# Minibinder mutations against a Chitinophaga DinB-like protein

The binder covered a surface of the Chitinophaga DinB-like domain-containing protein where helices bearing aromatic, histidine and arginine side chains lay between loops with hydrophobic patches.

Target sequence: MSTTLSQLQEALDNNTRLFLDILDTISPERIHQRPPQSDWSIMECAEHVMMIEEDIANTLHGPVRPIANRAPDSKLPQIQASLLEFTQRLRVVRPVRPEDNHPDIRTFSEAFRHNRNKIKAALADGNLDDECTGHEHPIFGMLTKKEWAYFLIFHTERHLQQINRLETLLS

Starting 69-residue minibinder: MKITYTEGLKKIEKIIEEARKKEPVDLLEVAEKVAEVISNIESIPKSPEDEEAAARIFYIASFLNSFGN

All structures and binding effects here came from computation, not measurement. Each variant was built from and compared with the reference, the best design up to that point.

## 1. L27I and S66A

L27I with S66A — predicted call: no difference. In binder helix 2, Leu27 had rested against target Ser82, Phe86 and Ile139, whereas isoleucine only grazed Ser82. In helix 3, Ala66 replaced serine's hydrogen bond to target His155 with packing, keeping its backbone bonds to Arg158 and His159. The starting design remained the reference.

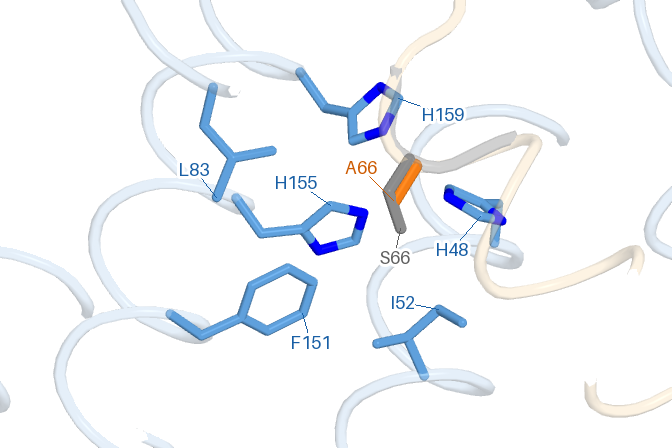
S66A near target His155 and His159, with the old side chain gray, the new one orange and target residues blue. Dashes in these pictures mark polar contacts in a single prediction; the text follows the consensus of the predictions, so the two can differ.

## 2. S66Q and F67W

Predicted binding after S66Q and F67W: greatly reduced. Binder Phe67 had nestled among target Ser82, Leu83, His137 and Phe140. The binder shifted, putting its tryptophan against target Gln162 and Arg165 and its glutamine against Leu90 and Arg91. One or both larger side chains probably did not fit the original site.

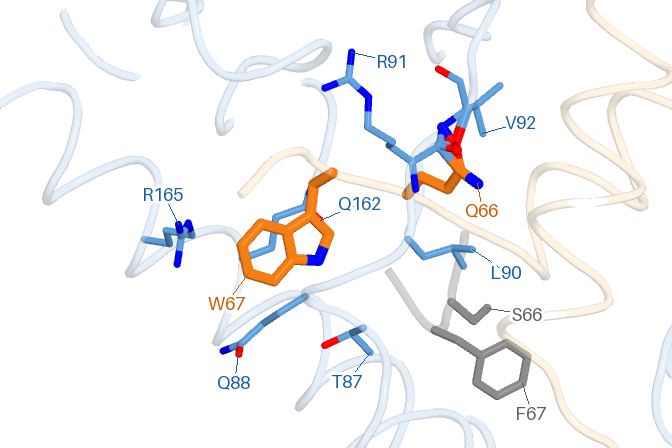
S66Q and F67W near target Leu90, Arg91, Gln162 and Arg165, with the old binder overlaid on the new pose.

## 3. S66A and G68L

Bearing S66A and G68L, the binder was predicted to bind far less strongly. It changed position, leaving Ala66 without a lasting partner. In its tail, Leu68 merely brushed target Arg89, and glycine's backbone hydrogen bond to Arg158 was gone. Since S66A was tolerated in variant 1, the leucine or the combination may have been responsible.

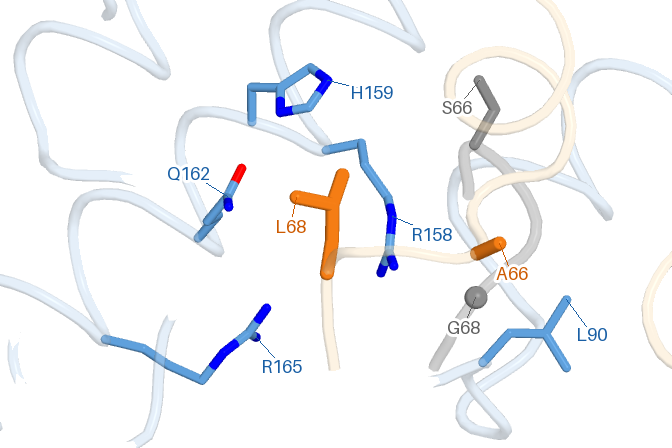
S66A and G68L near target Leu90, Arg158 and His159, with the old binder overlaid on the new pose.

## 4. V25W and F63T

For the V25W and F63T variant, modelled binding strength shrank sharply. Phe63, in binder helix 3, had filled a pocket of target Ile52, Asp55, His137, Pro138, Trp148 and Phe151, while threonine reached only Pro138 and Ile139. Binder loop residue 25 traded target Ile139 for Gln78 and Phe140. Vacating the largely hydrophobic pocket was a plausible cause, though neither mutation was tested alone.

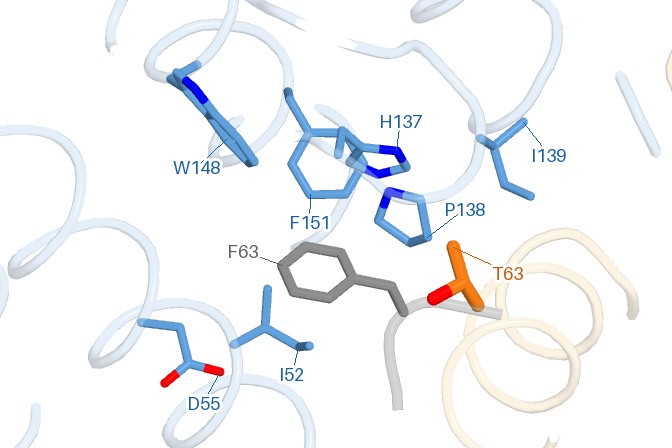
F63T among target Ile52, Pro138, Trp148 and Phe151.

## 5. R20K and G68L

R20K with G68L — computed call: about the same. Arg20, in binder helix 1, had formed a salt bridge with target Glu136 and hydrogen bonds to the adjoining backbone, but lysine only skimmed that loop. Binder Leu68 kept the bond to target Arg158 and added packing against Trp40, Leu90 and Val92. A loss and a gain may have cancelled, and neither mutation was kept.

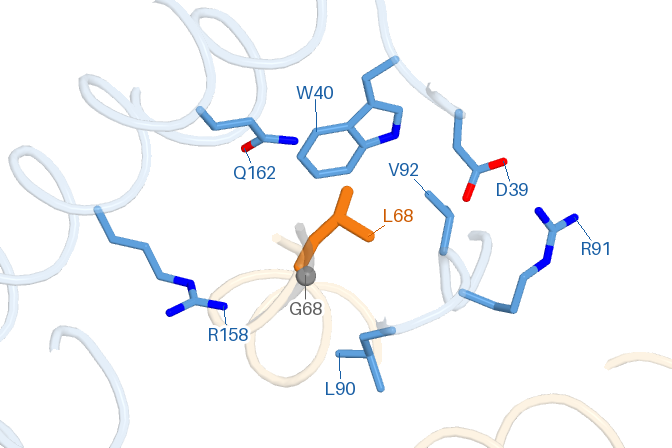
G68L beside target Trp40, Leu90, Val92 and Arg158.

## 6. F58N and F67L

Expected binding after F58N and F67L: much reduced. In binder helix 3, Asn58 gave up phenylalanine's contacts with target Met51 and Val96. Binder Leu67 retained the backbone bond to target Arg158 but none of the ring's packing. Losing hydrophobic contact at both sites likely contributed, in unknown proportions.

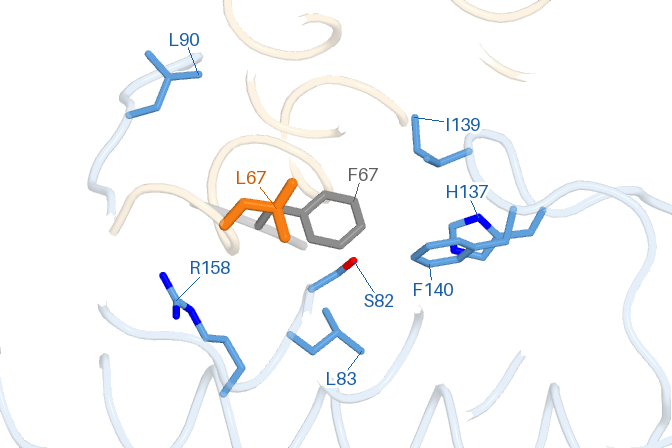
F67L near target Ser82, Leu83, His137 and Phe140.

## 7. F58I and N65E

Bearing F58I and N65E, the binder was predicted to bind with roughly unchanged strength. Its Ile58 stayed on target Val96 and exchanged Met51 for Pro95. Its Glu65 still lay against target Trp40 and Val92, replacing asparagine's hydrogen bond to the Val93 backbone with a salt bridge to Arg94. These apparently even trades were not carried forward.

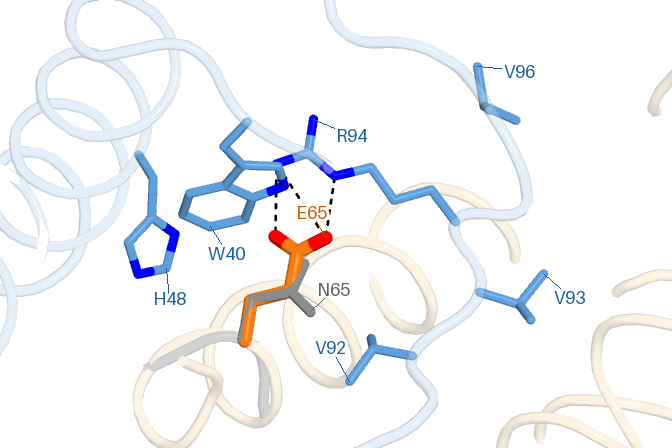
N65E beside target Trp40, Val92, Val93 and Arg94.

## 8. A61V and N65W

For the A61V and N65W variant, computed binding strength fell. In binder helix 3, residue 61 left target Val93 and Val96 for Pro95. Binder Trp65 reached target His48, His159 and Gln162 but lost the Val93 backbone bond. The added bulk may have disturbed how the helix sat.

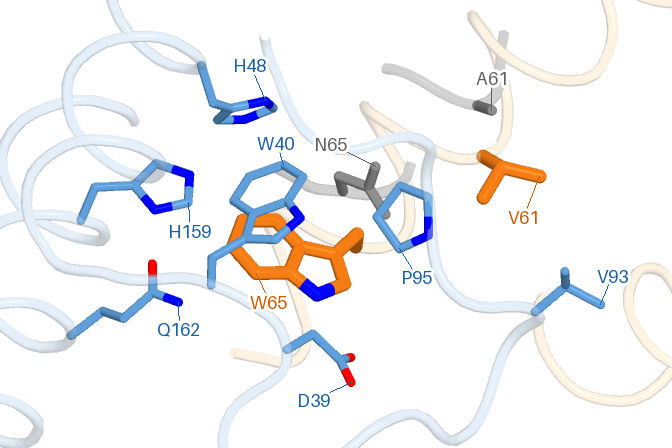
A61V and N65W near target Trp40, His48, Val93 and Pro95.

## 9. I16S and F67A

I16S with F67A — predicted call: far worse. Ile16, in binder helix 1, had leaned on target Pro138, and binder Phe67 had occupied the pocket by target Leu83 and Phe140. The variant could not be placed reliably, so lost hydrophobic packing was only an inference from the old contacts.

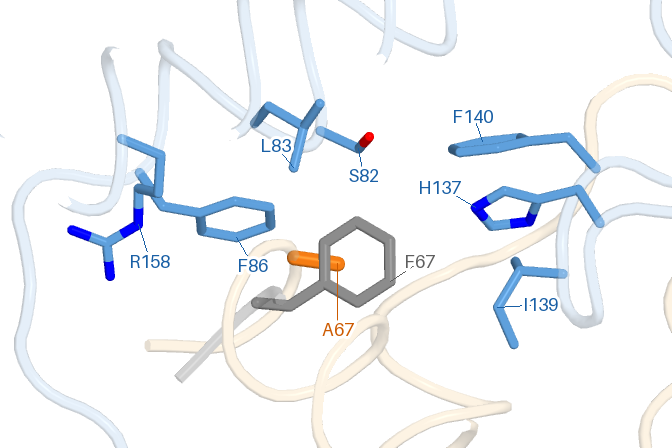
F67A with target Leu83, Phe86, His137 and Phe140.

## 10. Y59V and G68L

Predicted binding after Y59V and G68L: improved. Binder Leu68 lay against target Trp40 and Val92 while keeping the backbone bond to Arg158. In helix 3, Val59 scarcely reached target Asp55 and His135 and lacked tyrosine's hydrogen bond to the Glu136 backbone. Covering a hydrophobic patch beyond glycine's reach plausibly helped, but neither mutation was isolated. This variant became the reference.

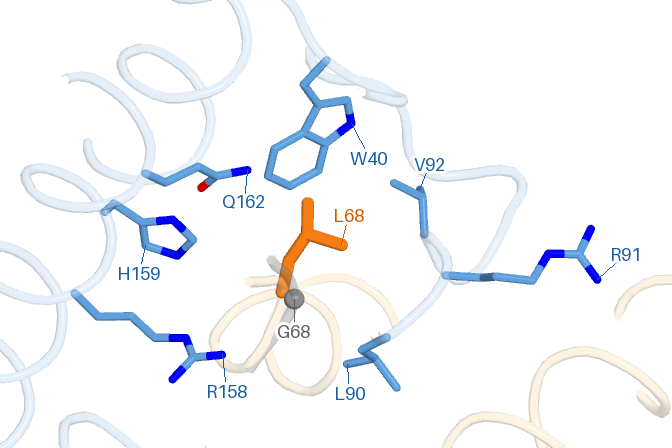
G68L near target Trp40, Val92 and Arg158.

## 11. E32D and S66A

Bearing E32D and S66A, the binder was expected to bind less strongly than the new reference. Its helix 2 residue Glu32 had no stable partner, and aspartate only grazed target Arg91. Binder Ala66 again lost the hydrogen bond to target His155. As in variant 3, that bond may have mattered more with leucine at binder position 68.

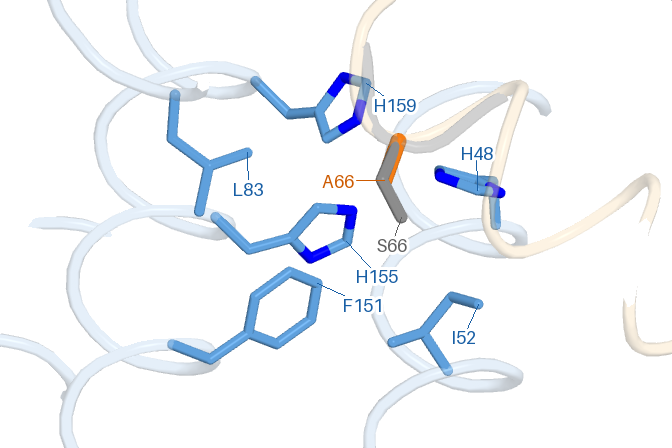
S66A near target Phe151, His155 and His159.

## 12. V25F and L68R

For the V25F and L68R variant, predicted binding strength dropped steeply. Binder Phe25 touched target Ile139 as valine had. Binder Arg68 stayed against target Trp40 and Val92 and gained a salt bridge to Asp39, but came close to Arg89. Repulsion between the arginines, or the packing lost at target Val93, Pro95 and Val96, may have outweighed the bridge.

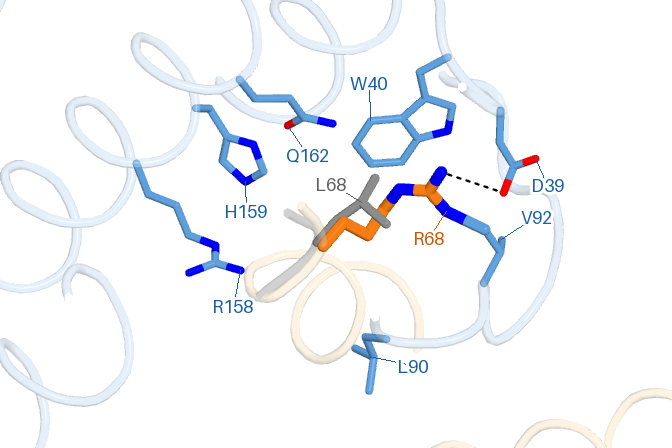
L68R beside target Asp39, Trp40 and Val92.

## 13. E32D and F63M

E32D with F63M — modelled call: worse. Binder Asp32 again just brushed target Arg91. Binder Met63 held on to target Ile52, Pro138, Trp148 and Phe151 but lost Asp55, His135 and His137. A flexible chain seemed to fill this pocket less fully than a flat ring, although E32D could have contributed.

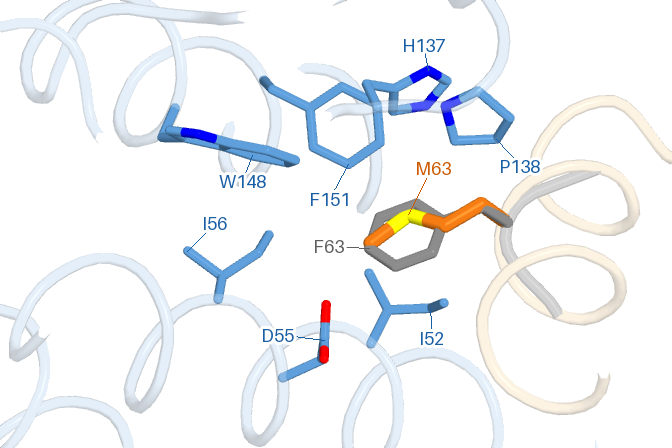
F63M among target Ile52, Asp55, His137 and Trp148.

## 14. V59F and S66A

Computed binding after V59F and S66A: greatly reduced. In the reference, binder Val59 had made only glancing contact with target Asp55 and His135, while binder Ser66 bonded to target His155. No dependable bound arrangement emerged, so contacts could not explain the size of the drop.

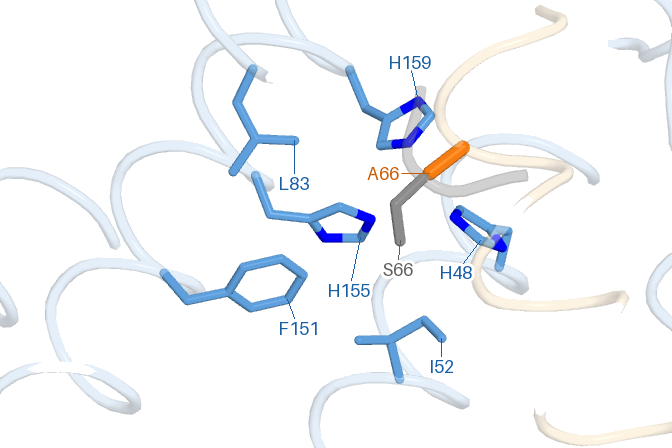
S66A near target His155 and His159, with the variant overlaid on the reference's pose.

## 15. R20Q and F67L

Bearing R20Q and F67L, the binder was predicted to bind much more weakly, and its placement was uncertain. Neutral glutamine could not reproduce arginine's salt bridge to target Glu136, and leucine had already failed to replace the packing of binder Phe67 in variant 6. Either loss could have contributed.

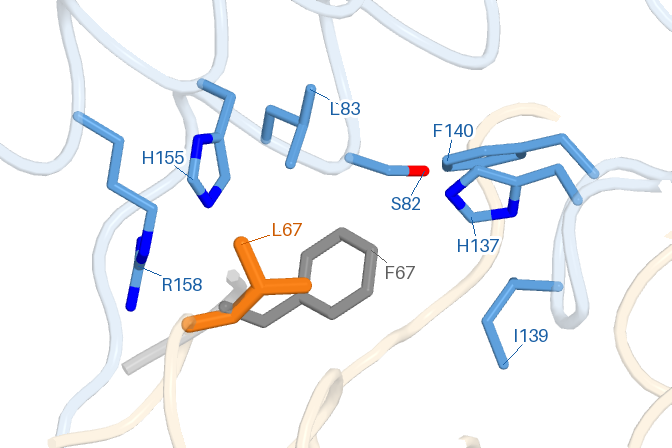
F67L with target Leu83, His137, Ile139 and Phe140.

## 16. F63M and S66A

For the F63M and S66A variant, expected binding strength shrank severely. Binder Met63 again missed target Asp55, His135 and His137. Binder Ala66 lost the side-chain bond to target His155 and also the backbone bond to His159. The pair fared worse than either mutation had alongside E32D, suggesting that losses one helical turn apart compounded.

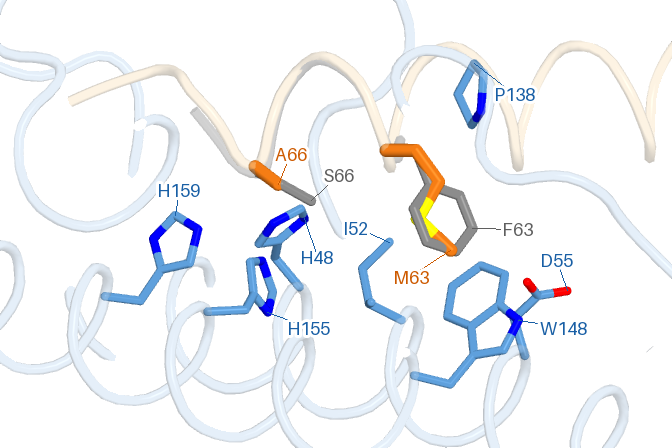
F63M and S66A near target Ile52, Trp148, His155 and His159.

## 17. L27I and L28V

L27I with L28V — predicted call: better. In binder helix 2, Ile27 kept target Phe86 and Ile139 while leaving Ser82. Binder Leu28 had only skimmed target Gln88, Arg89 and Leu90, whereas valine settled against Phe86 and Gln88. The beta-branched pair may have fitted this loop more closely, though neither earned the credit alone. Binder Asn69 also gained hydrogen bonds to target Gln88 and Arg158 while releasing Arg165. Both mutations were kept.

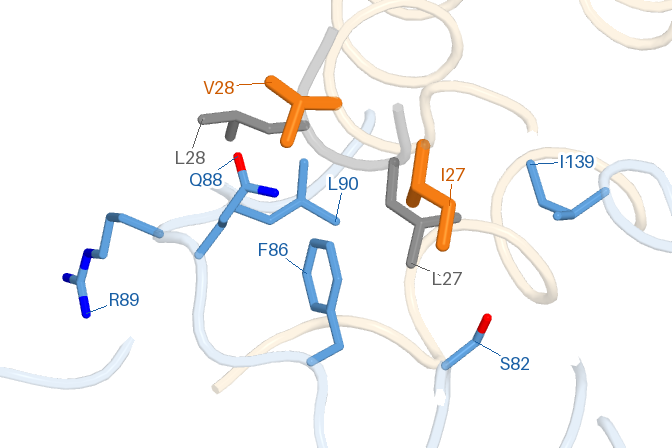
L27I and L28V beside target Phe86, Gln88 and Ile139.

## Final design and target preferences

Variant 17 was the best design overall, carrying L27I, L28V, Y59V and G68L. It was predicted to bind better than the start, with a confidently modelled interface.

Final sequence: MKITYTEGLKKIEKIIEEARKKEPVDIVEVAEKVAEVISNIESIPKSPEDEEAAARIFVIASFLNSFLN

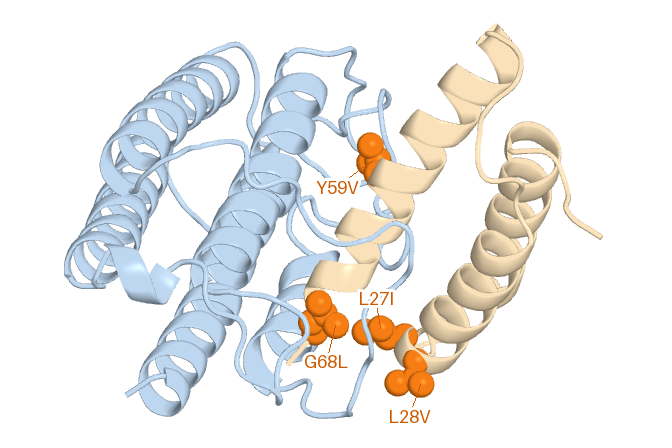
The whole final complex, with the target pale blue, the binder pale orange and side chains that differ from the start as orange spheres.

The predictions favored an interface carried by binder helix 3 and its tail. Phenylalanine suited position 63, against target Ile52, Trp148 and Phe151, and position 67, against target Leu83, Phe86 and Phe140. Binder position 66 did best as a small serine bonding to target His155, and position 68 as a leucine covering target Trp40 and Val92. Around this core, the best design had Arg20 paired with target Glu136 and branched aliphatic residues at 27 and 28 against target Phe86. Binder positions 58 and 65 tolerated isoleucine and glutamate together, and 59 did not need a ring.

Because mutations came in pairs, single-position preferences remained inferences. The predictions argued against replacing either core phenylalanine, adding bulk at binder positions 61 and 65 together, placing arginine at 68, or removing the Ser66 hydroxyl when Leu68 was present.